# Engineering an antibody Fv against a streptococcal conserved domain protein

The starting design is an antibody Fv, a paired VH and VL, that has no well-defined position on its target. The target is a conserved domain protein from Streptococcus, possibly a single domain of it. All structures and binding effects described here are computed, and none is measured.

Target: MDAIRIYARSQVQPVLEKYIYQAYENDLKAIKVTVFYPVDDQEAKRIIELCRDIPAVLDAKWLFGTVIFKVYLKH

Starting design: VH: EVQLLESGGDLIQPGGSLRLSCAASGVTVSSHPMSWVRQAPGKGLEWVSIINTDGSTNYADSVKGRFTISRDNSKNTLYLQMHSLRAEDTAVYYCARQFFAYFMDVWGKGTTVTVSS VL: DIVMTQSPSFLSASVGDRVTITCRASQGVRRSLAWYQQKPGKAPKLLIQAARLLKSGVPSRFSGSGSGTEFTLTISSLQPEDFATYYCQQLYSVPFTFGQGTKVEIK

Here is the predicted structure of the unmutated complex.
Amino acid sequence: MDAIRIYARSQVQPVLEKYIYQAYENDLKAIKVTVFYPVDDQEAKRIIELCRDIPAVLDAKWLFGTVIFKVYLKH
Amino acid sequence: EVQLLESGGDLIQPGGSLRLSCAASGVTVSSHPMSWVRQAPGKGLEWVSIINTDGSTNYADSVKGRFTISRDNSKNTLYLQMHSLRAEDTAVYYCARQFFAYFMDVWGKGTTVTVSS
Amino acid sequence: DIVMTQSPSFLSASVGDRVTITCRASQGVRRSLAWYQQKPGKAPKLLIQAARLLKSGVPSRFSGSGSGTEFTLTISSLQPEDFATYYCQQLYSVPFTFGQGTKVEIK
């Protein structure tokens, strides 16, 4: 499972949508998302909500204090 | 909330030209692929054309060389320029937002093109 | 071109019936398949995304299944508002072809 790498706040939604559906089609159960910018609680909440709004996503979790998120996919 | 509104449909003679517009609100036309789909009276849906986020385009064989899809990002509007119209182009034309290779989630209400002598 | 063939073309059913519509692709399309509902005089409405994923706001009696060349749309208990025409569409390769439609009518 390759990690999704996101370099700007404005790119979170389009990159998530594209790569999450690719992972879903390949029957992956989870993916890692790494952002390459600082993450505070507000940004972490925003990213989690964006993930949860994608129909292929079962759940998403922030690895607290990091720039890493785990995204769990539906089957 | 996302809305798409088509306009420019008309009654036109064979061989004529027409430009359809699709005004978008709540979505940026360059942020996702956008497609035109048509439906002749009493018939099923037929995909016509797509413009992708990178600006590349594709067309159904039935319209290649006669139709051109484009967008104007400053007006947030999608266009379908139609030339050399034929009776078989008579249809309701819908614009739709496409989510990559998976679905078309937002559709306009349609605009009617009638090509008749 | 990938030909999408729906079965049946017409379906007569009663409220409460379980309805199954199939869609066959002439070539594999993975999960790049959507289902739409269309009522007379209205634009199509998306029901099922990426073969299996129910669109938000669509009743849970609708479900989709399949991958590759064989797909089904199921309505577990038909309601009066479900009498419509249903289309599948492959979005795997251009041209993004639709099935011919399945008209579901009251018996």

Residues are numbered sequentially along each chain, without a standard antibody scheme. Binder residues are marked VH or VL. Each trial makes one or more swaps in the template, the best design so far, and is compared with it.

## 1. VH F100Q and VL R31N

With VH F100Q/VL R31N introduced, the predicted affinity falls. The swaps put amides in place of an aromatic ring in CDR-H3 and a positive charge in CDR-L1. Neither design docks reliably, so no contact explains the loss, and the template stays.

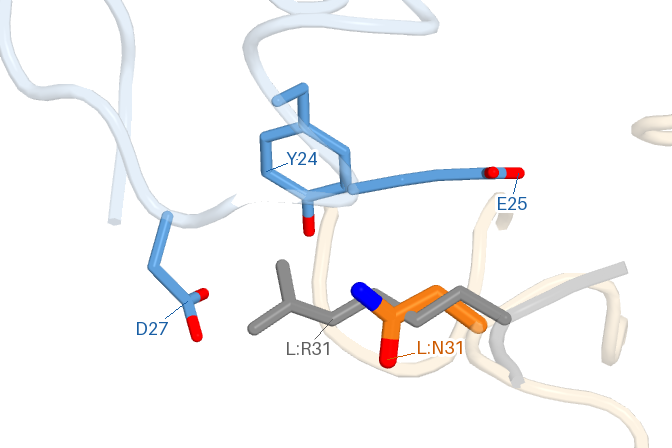
VL R31N near target Tyr24, Glu25 and Asp27, with the old side chain gray, the new one orange and target residues blue. Here and below, any dashes link polar atoms that lie close in one sampled model; the description keeps to bonds found in a majority of the models.

## 2. VL R30G

Once the VL R30G variant is considered, binding is expected to stay about level. Removing this CDR-L1 side chain leaves the placement uncertain and suggests that VL Arg30 contributes little at this stage. The swap is not kept.

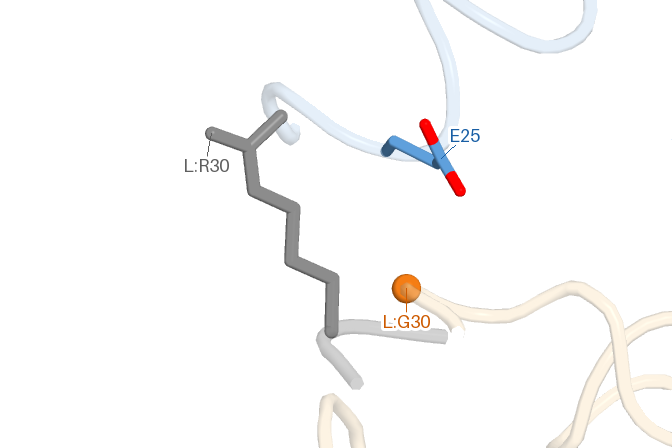
VL R30G near target Glu25.

## 3. VL A50F/L53F

For VL A50F/L53F, predicted binding is lower. Two aromatic rings add bulk to CDR-L2 without settling the Fv on the target. Crowding is possible, but there are no dependable contacts to show it, and both swaps are dropped.

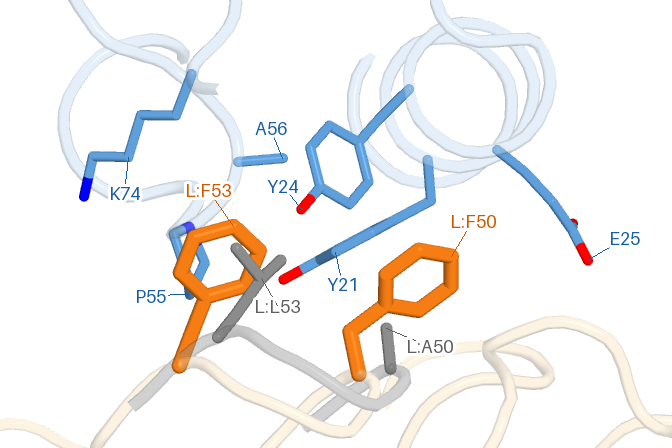
VL A50F/L53F with target Tyr21, Tyr24, Pro55 and Ala56.

## 4. VL S32A

Once VL S32A is introduced, the modelled interaction persists essentially unaltered. The hydroxyl lost from CDR-L1 seems dispensable while the Fv has no settled position. The template keeps its serine.

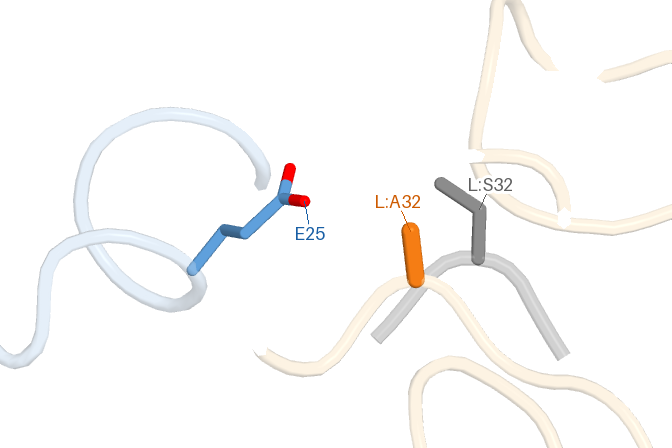
VL S32A near target Glu25.

## 5. VH F99K and VL R30N/L53P

With VH F99K/VL R30N/L53P in place, the computed affinity falls. CDR-H3 trades a ring for a charge, CDR-L1 loses a charge, and CDR-L2 receives a backbone-restricting proline. Docking remains uncertain, so the cause cannot be traced, and none of the swaps is kept.

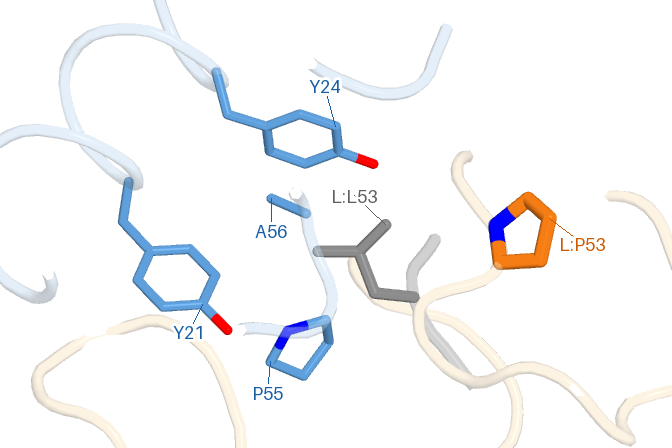
VL L53P with target Tyr21, Tyr24, Pro55 and Ala56.

## 6. VL R30K/A50D

For the VL R30K/A50D variant, binding is expected to decrease. The CDR-L1 swap preserves a positive charge, while the CDR-L2 swap adds a negative one. The latter is chemically more drastic, but the two are untested separately and no reliable interface emerges. The template stands.

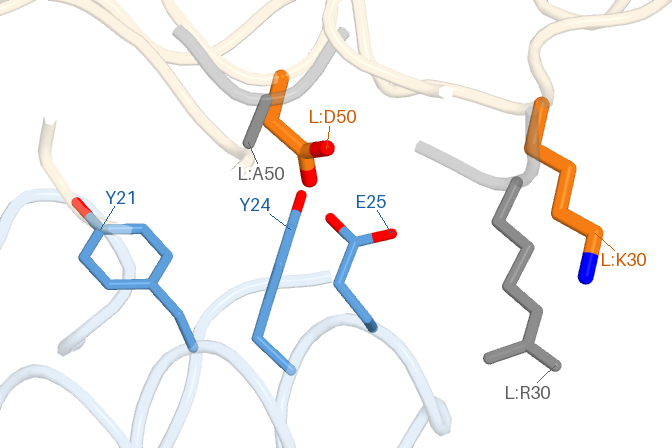
VL R30K/A50D with target Tyr21, Tyr24 and Glu25.

## 7. VL R30Y/S32Y

For VL R30Y/S32Y, predicted binding is lower. Tyrosine offers both a packing surface and a hydrogen-bonding group, yet adding a pair to CDR-L1 does not anchor the Fv. Contacts give no explanation, and the swaps are discarded.

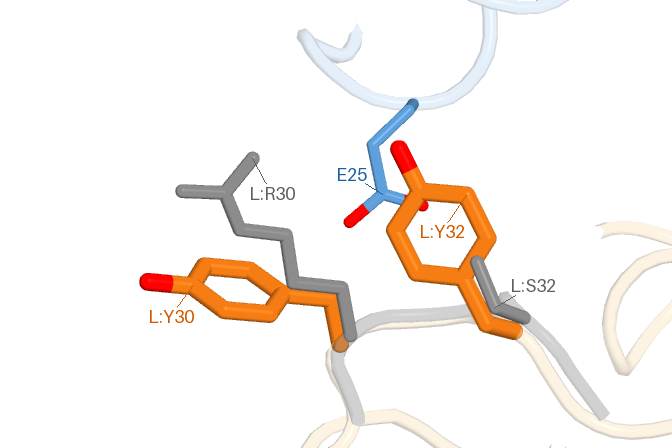
VL R30Y/S32Y near target Glu25.

## 8. VH F100W/A101M

Once VH F100W/A101M is introduced, the predicted interaction strengthens greatly. The Fv now takes up a defined position. In CDR-H3, VH Trp100 packs against target Pro14, Glu17 and Lys18 and forms a hydrogen bond to Glu17, while VH Met101 makes no consistent target contact.

Tryptophan has a broader ring than phenylalanine and an NH that can donate a hydrogen bond, which makes it a plausible anchor. This trial cannot separate its effect from that of the methionine, however. Both swaps enter the template.

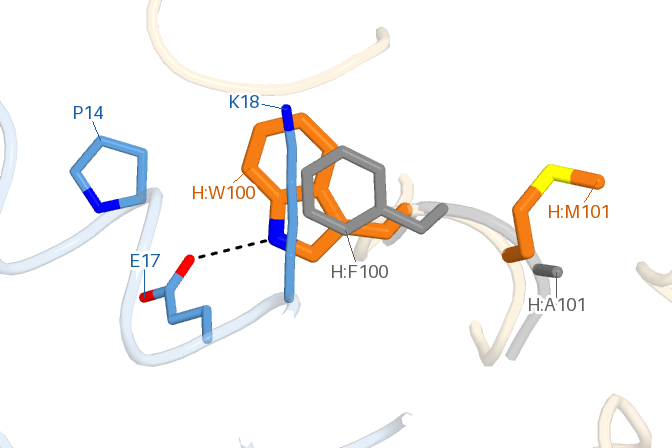
VH F100W/A101M with target Pro14, Glu17 and Lys18.

## 9. VH F99V

With VH F99V introduced, the modelled affinity falls. VH Phe99 in CDR-H3 lies against target Glu17 and Tyr21, whereas valine reaches only Glu17, probably because it is too short. Elsewhere, VL Leu53 gains packing against target Pro55, but the backbone of VL Arg31 loses its hydrogen bond to target Glu25. Phenylalanine stays.

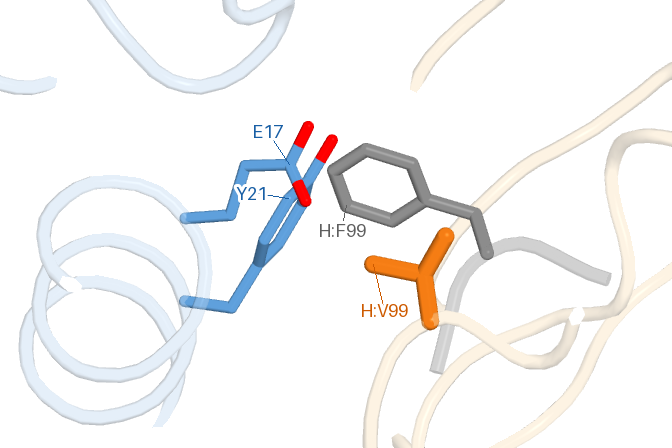
VH F99V with target Glu17 and Tyr21.

## 10. VL Y92E

Once the VL Y92E variant is considered, binding is expected to decrease. VL Tyr92 in CDR-L3 has no lasting contact with the target, but glutamate brings a negative charge close to target Glu25. Repulsion is the likely cost, showing how a position can matter without making a contact. The swap is dropped.

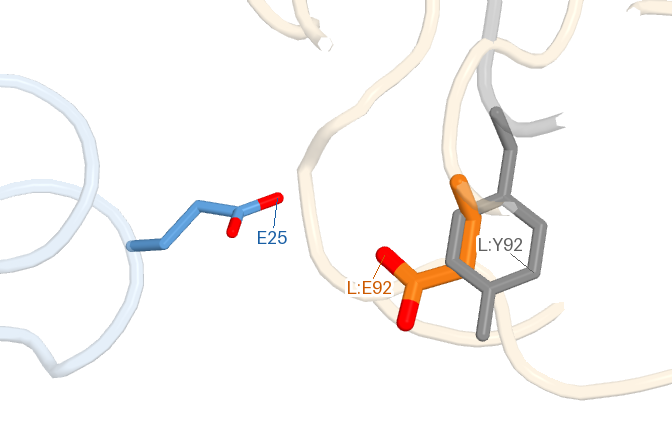
VL Y92E near target Glu25.

## 11. VH H32Y/W100F and VL Y92D

For VH H32Y/W100F with VL Y92D, predicted binding is far lower, and the defined placement is lost. In the template, VH His32 in CDR-H1 and VH Trp100 each form a hydrogen bond to target Glu17. This variant replaces both and again puts an acid at VL 92. Any of the three swaps could contribute, and none is kept.

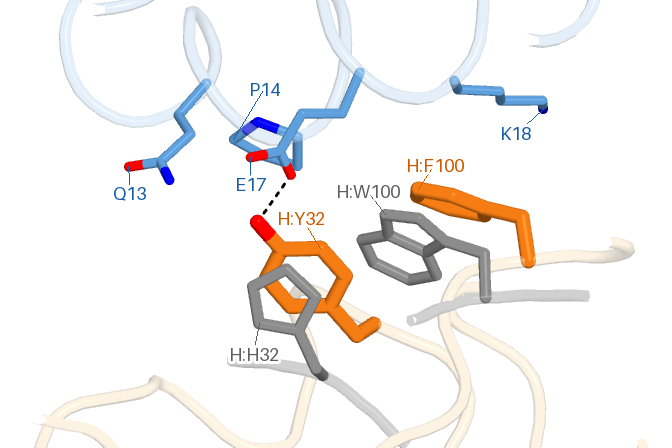
VH H32Y/W100F with target Gln13, Pro14, Glu17 and Lys18.

## 12. VL R52E

Once VL R52E is introduced, the computed interaction weakens. VL Arg52 in CDR-L2 only grazes target Tyr24, and glutamate grazes Tyr24 and His75. Such light contacts explain little, although the charge reversal may be unwelcome near a target surface carrying Glu25 and Asp27. Arginine remains.

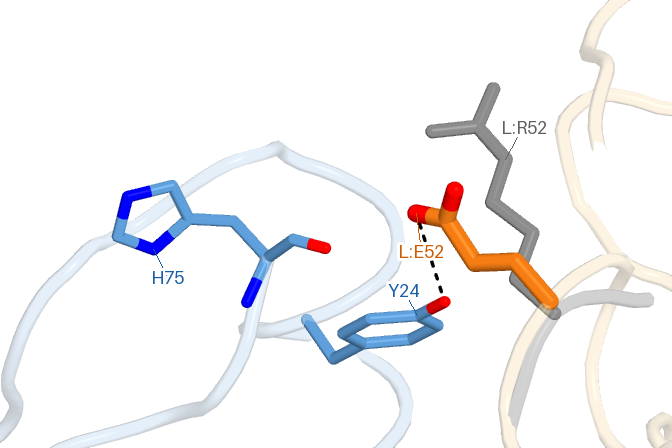
VL R52E with target Tyr24 and His75.

## 13. VH F99H and VL R31M/Q49I

With VH F99H/VL R31M/Q49I introduced, the predicted affinity falls sharply, and the Fv no longer docks reliably. In the template, VL Arg31 packs against target Tyr24 and Glu25 and forms a salt bridge with Asp27. Its side chain also donates a hydrogen bond to the Tyr24 backbone, and its own backbone bonds to Glu25. Methionine could mimic the packing, but not the polar side-chain interactions.

The other swaps disturb VH Phe99, which lies on target Glu17 and Tyr21, and the framework residue VL Gln49, which rests on target Pro55. The loss cannot be assigned to one position, and the template is unchanged.

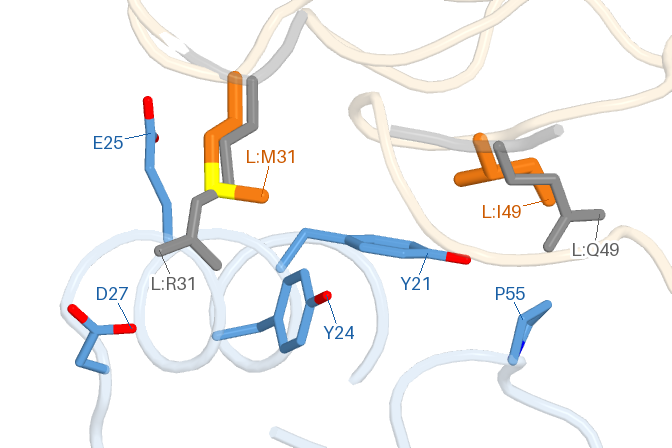
VL R31M/Q49I with target Tyr21, Tyr24, Glu25, Asp27 and Pro55.

## 14. VL S32E

For the VL S32E variant, binding is expected to decrease. Serine makes only glancing contact with target Glu25, while glutamate sets a like charge beside it. VH Trp100 also loses its packing against target Pro14. As in trial 10, repulsion from Glu25 is a reasonable inference, and the swap is rejected.

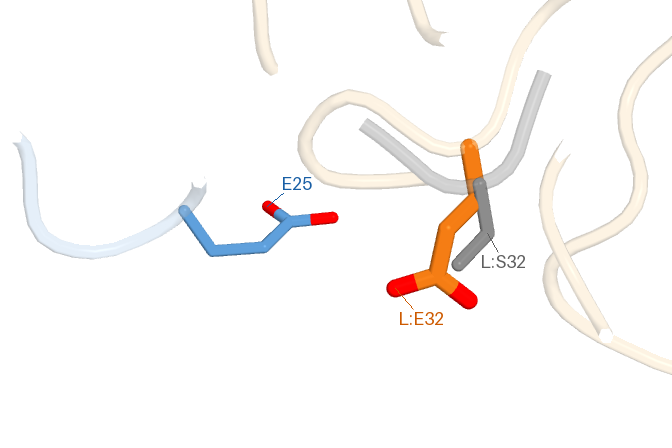
VL S32E near target Glu25.

## 15. VL L91T

For VL L91T, predicted binding is much higher. Neither leucine nor threonine at this CDR-L3 position makes a consistent target contact, but the Fv shifts on the target. VH Trp100 gains packing against target Tyr21 and a hydrogen bond to the backbone of Glu17. VH Phe99 leaves target Glu17 and Tyr21 for Asp53, and VH His32 gives up its hydrogen bond to Glu17.

The effect appears indirect: a smaller, more polar residue may let the neighboring loops settle differently. The swap joins the template.

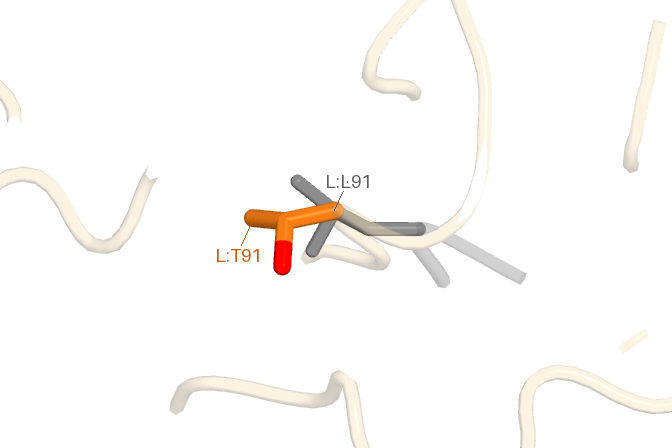
VL L91T, with no target residue close enough to be drawn.

## 16. VL R52Y

Once VL R52Y is introduced, the modelled interaction weakens. In the shifted arrangement, VL Arg52 forms a hydrogen bond to target Tyr24 and a salt bridge with Asp27. Tyrosine merely brushes Tyr24, and VL Arg31 loses a hydrogen bond to the backbone of target Glu25. Together with trial 12, this suggests that the position benefits from a positive charge. Arginine is retained.

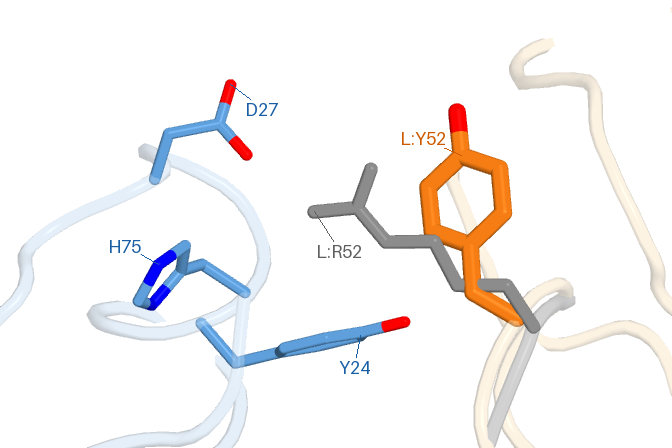
VL R52Y with target Tyr24, Asp27 and His75.

## 17. VH S31D and VL R30G/S32K

With VH S31D/VL R30G/S32K introduced, the predicted affinity rises. VL Lys32 keeps the backbone hydrogen bond that serine makes to target Tyr21 and trades the side-chain hydrogen bond for packing against that residue. Its long chain suits an aromatic neighbor, and its charge may suit the nearby Glu25.

VL Gly30 gives up the arginine's packing and salt bridge with target Glu25, leaving only slight contact with Tyr21 and Glu25. In CDR-H1, neither serine nor aspartate at VH 31 engages the target consistently. Elsewhere, VH Met101 gains packing against target Glu17, and the VL Arg31 backbone gains a hydrogen bond to Glu25. The credit belongs to the three swaps as a set, and all are carried forward.

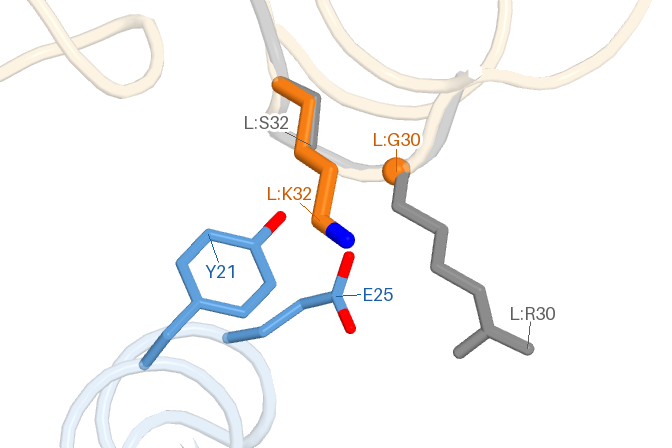
VL R30G/S32K with target Tyr21 and Glu25.

## 18. VH W100F and VL R52I

Once the VH W100F/VL R52I variant is considered, binding is expected to decrease greatly. Phenylalanine keeps the tryptophan's packing against target Tyr21, Ile54, Pro55 and Ala56. It loses the packing against Glu17 and the side-chain hydrogen bond to that residue's backbone, though its own backbone now bonds to Glu17.

VL Ile52 packs against target Tyr24 but cannot replace the salt bridge to Asp27, and VL Arg31 loses its packing against target Tyr21. Both swaps remove a polar interaction that hydrophobic contact seems unable to replace, although their shares are unknown. Neither is kept.

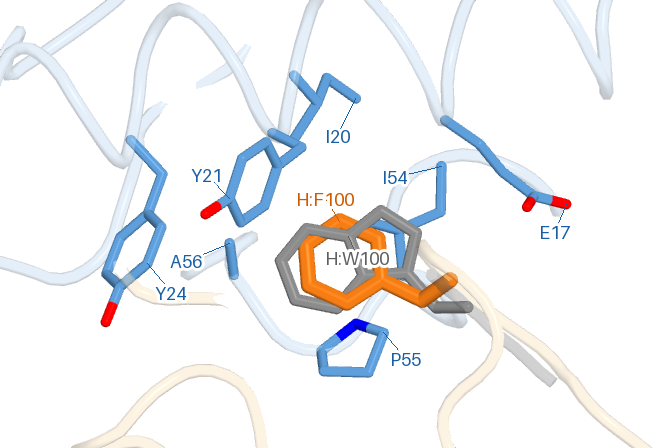
VH W100F with target Glu17, Tyr21, Ile54, Pro55 and Ala56.

## The resulting design

The best design is the template from trial 17, carrying VH S31D/F100W/A101M and VL R30G/S32K/L91T. It has a well-defined modelled interface and is predicted to bind far better than the starting design.

Final design: VH: EVQLLESGGDLIQPGGSLRLSCAASGVTVSDHPMSWVRQAPGKGLEWVSIINTDGSTNYADSVKGRFTISRDNSKNTLYLQMHSLRAEDTAVYYCARQFWMYFMDVWGKGTTVTVSS VL: DIVMTQSPSFLSASVGDRVTITCRASQGVGRKLAWYQQKPGKAPKLLIQAARLLKSGVPSRFSGSGSGTEFTLTISSLQPEDFATYYCQQTYSVPFTFGQGTKVEIK

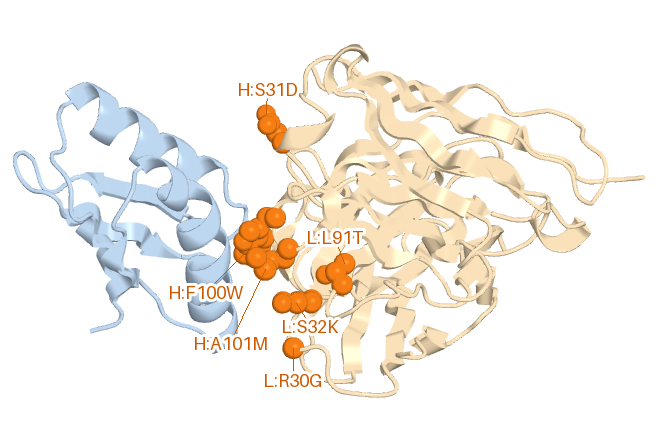
The whole final complex, with the target pale blue, the binder pale orange and the side chains that differ from the start shown as orange spheres.

## What this target wants from a binder

The predictions favor a large aromatic hydrogen-bond donor at VH 100. Tryptophan there bonds to the backbone of target Glu17 and packs between the helix bearing Glu17 and Tyr21 and the loop from Ile54 to Ala56. It is flanked by VH Phe99 on target Asp53 and VH Met101 on target Glu17 and Tyr21.

On the VL side, they favor long, positively charged side chains. VL Arg31 lies along target Tyr21, Tyr24 and Glu25, and both it and VL Arg52 pair with target Asp27. VL Lys32 rests on target Tyr21, although it is tested only in combination. VL Gln49, Ala50 and Leu53 complete the surface against target Tyr24, Pro55, Ala56 and Lys74. Away from direct contact, threonine is preferred to leucine at VL 91.

The predictions argue against acids at VL 32 and VL 92, near target Glu25, and against replacing VL Arg52. Every variant that replaces VH Phe99, VH Trp100 or VL Arg31 also has weaker predicted binding, though most of these carry other swaps as well.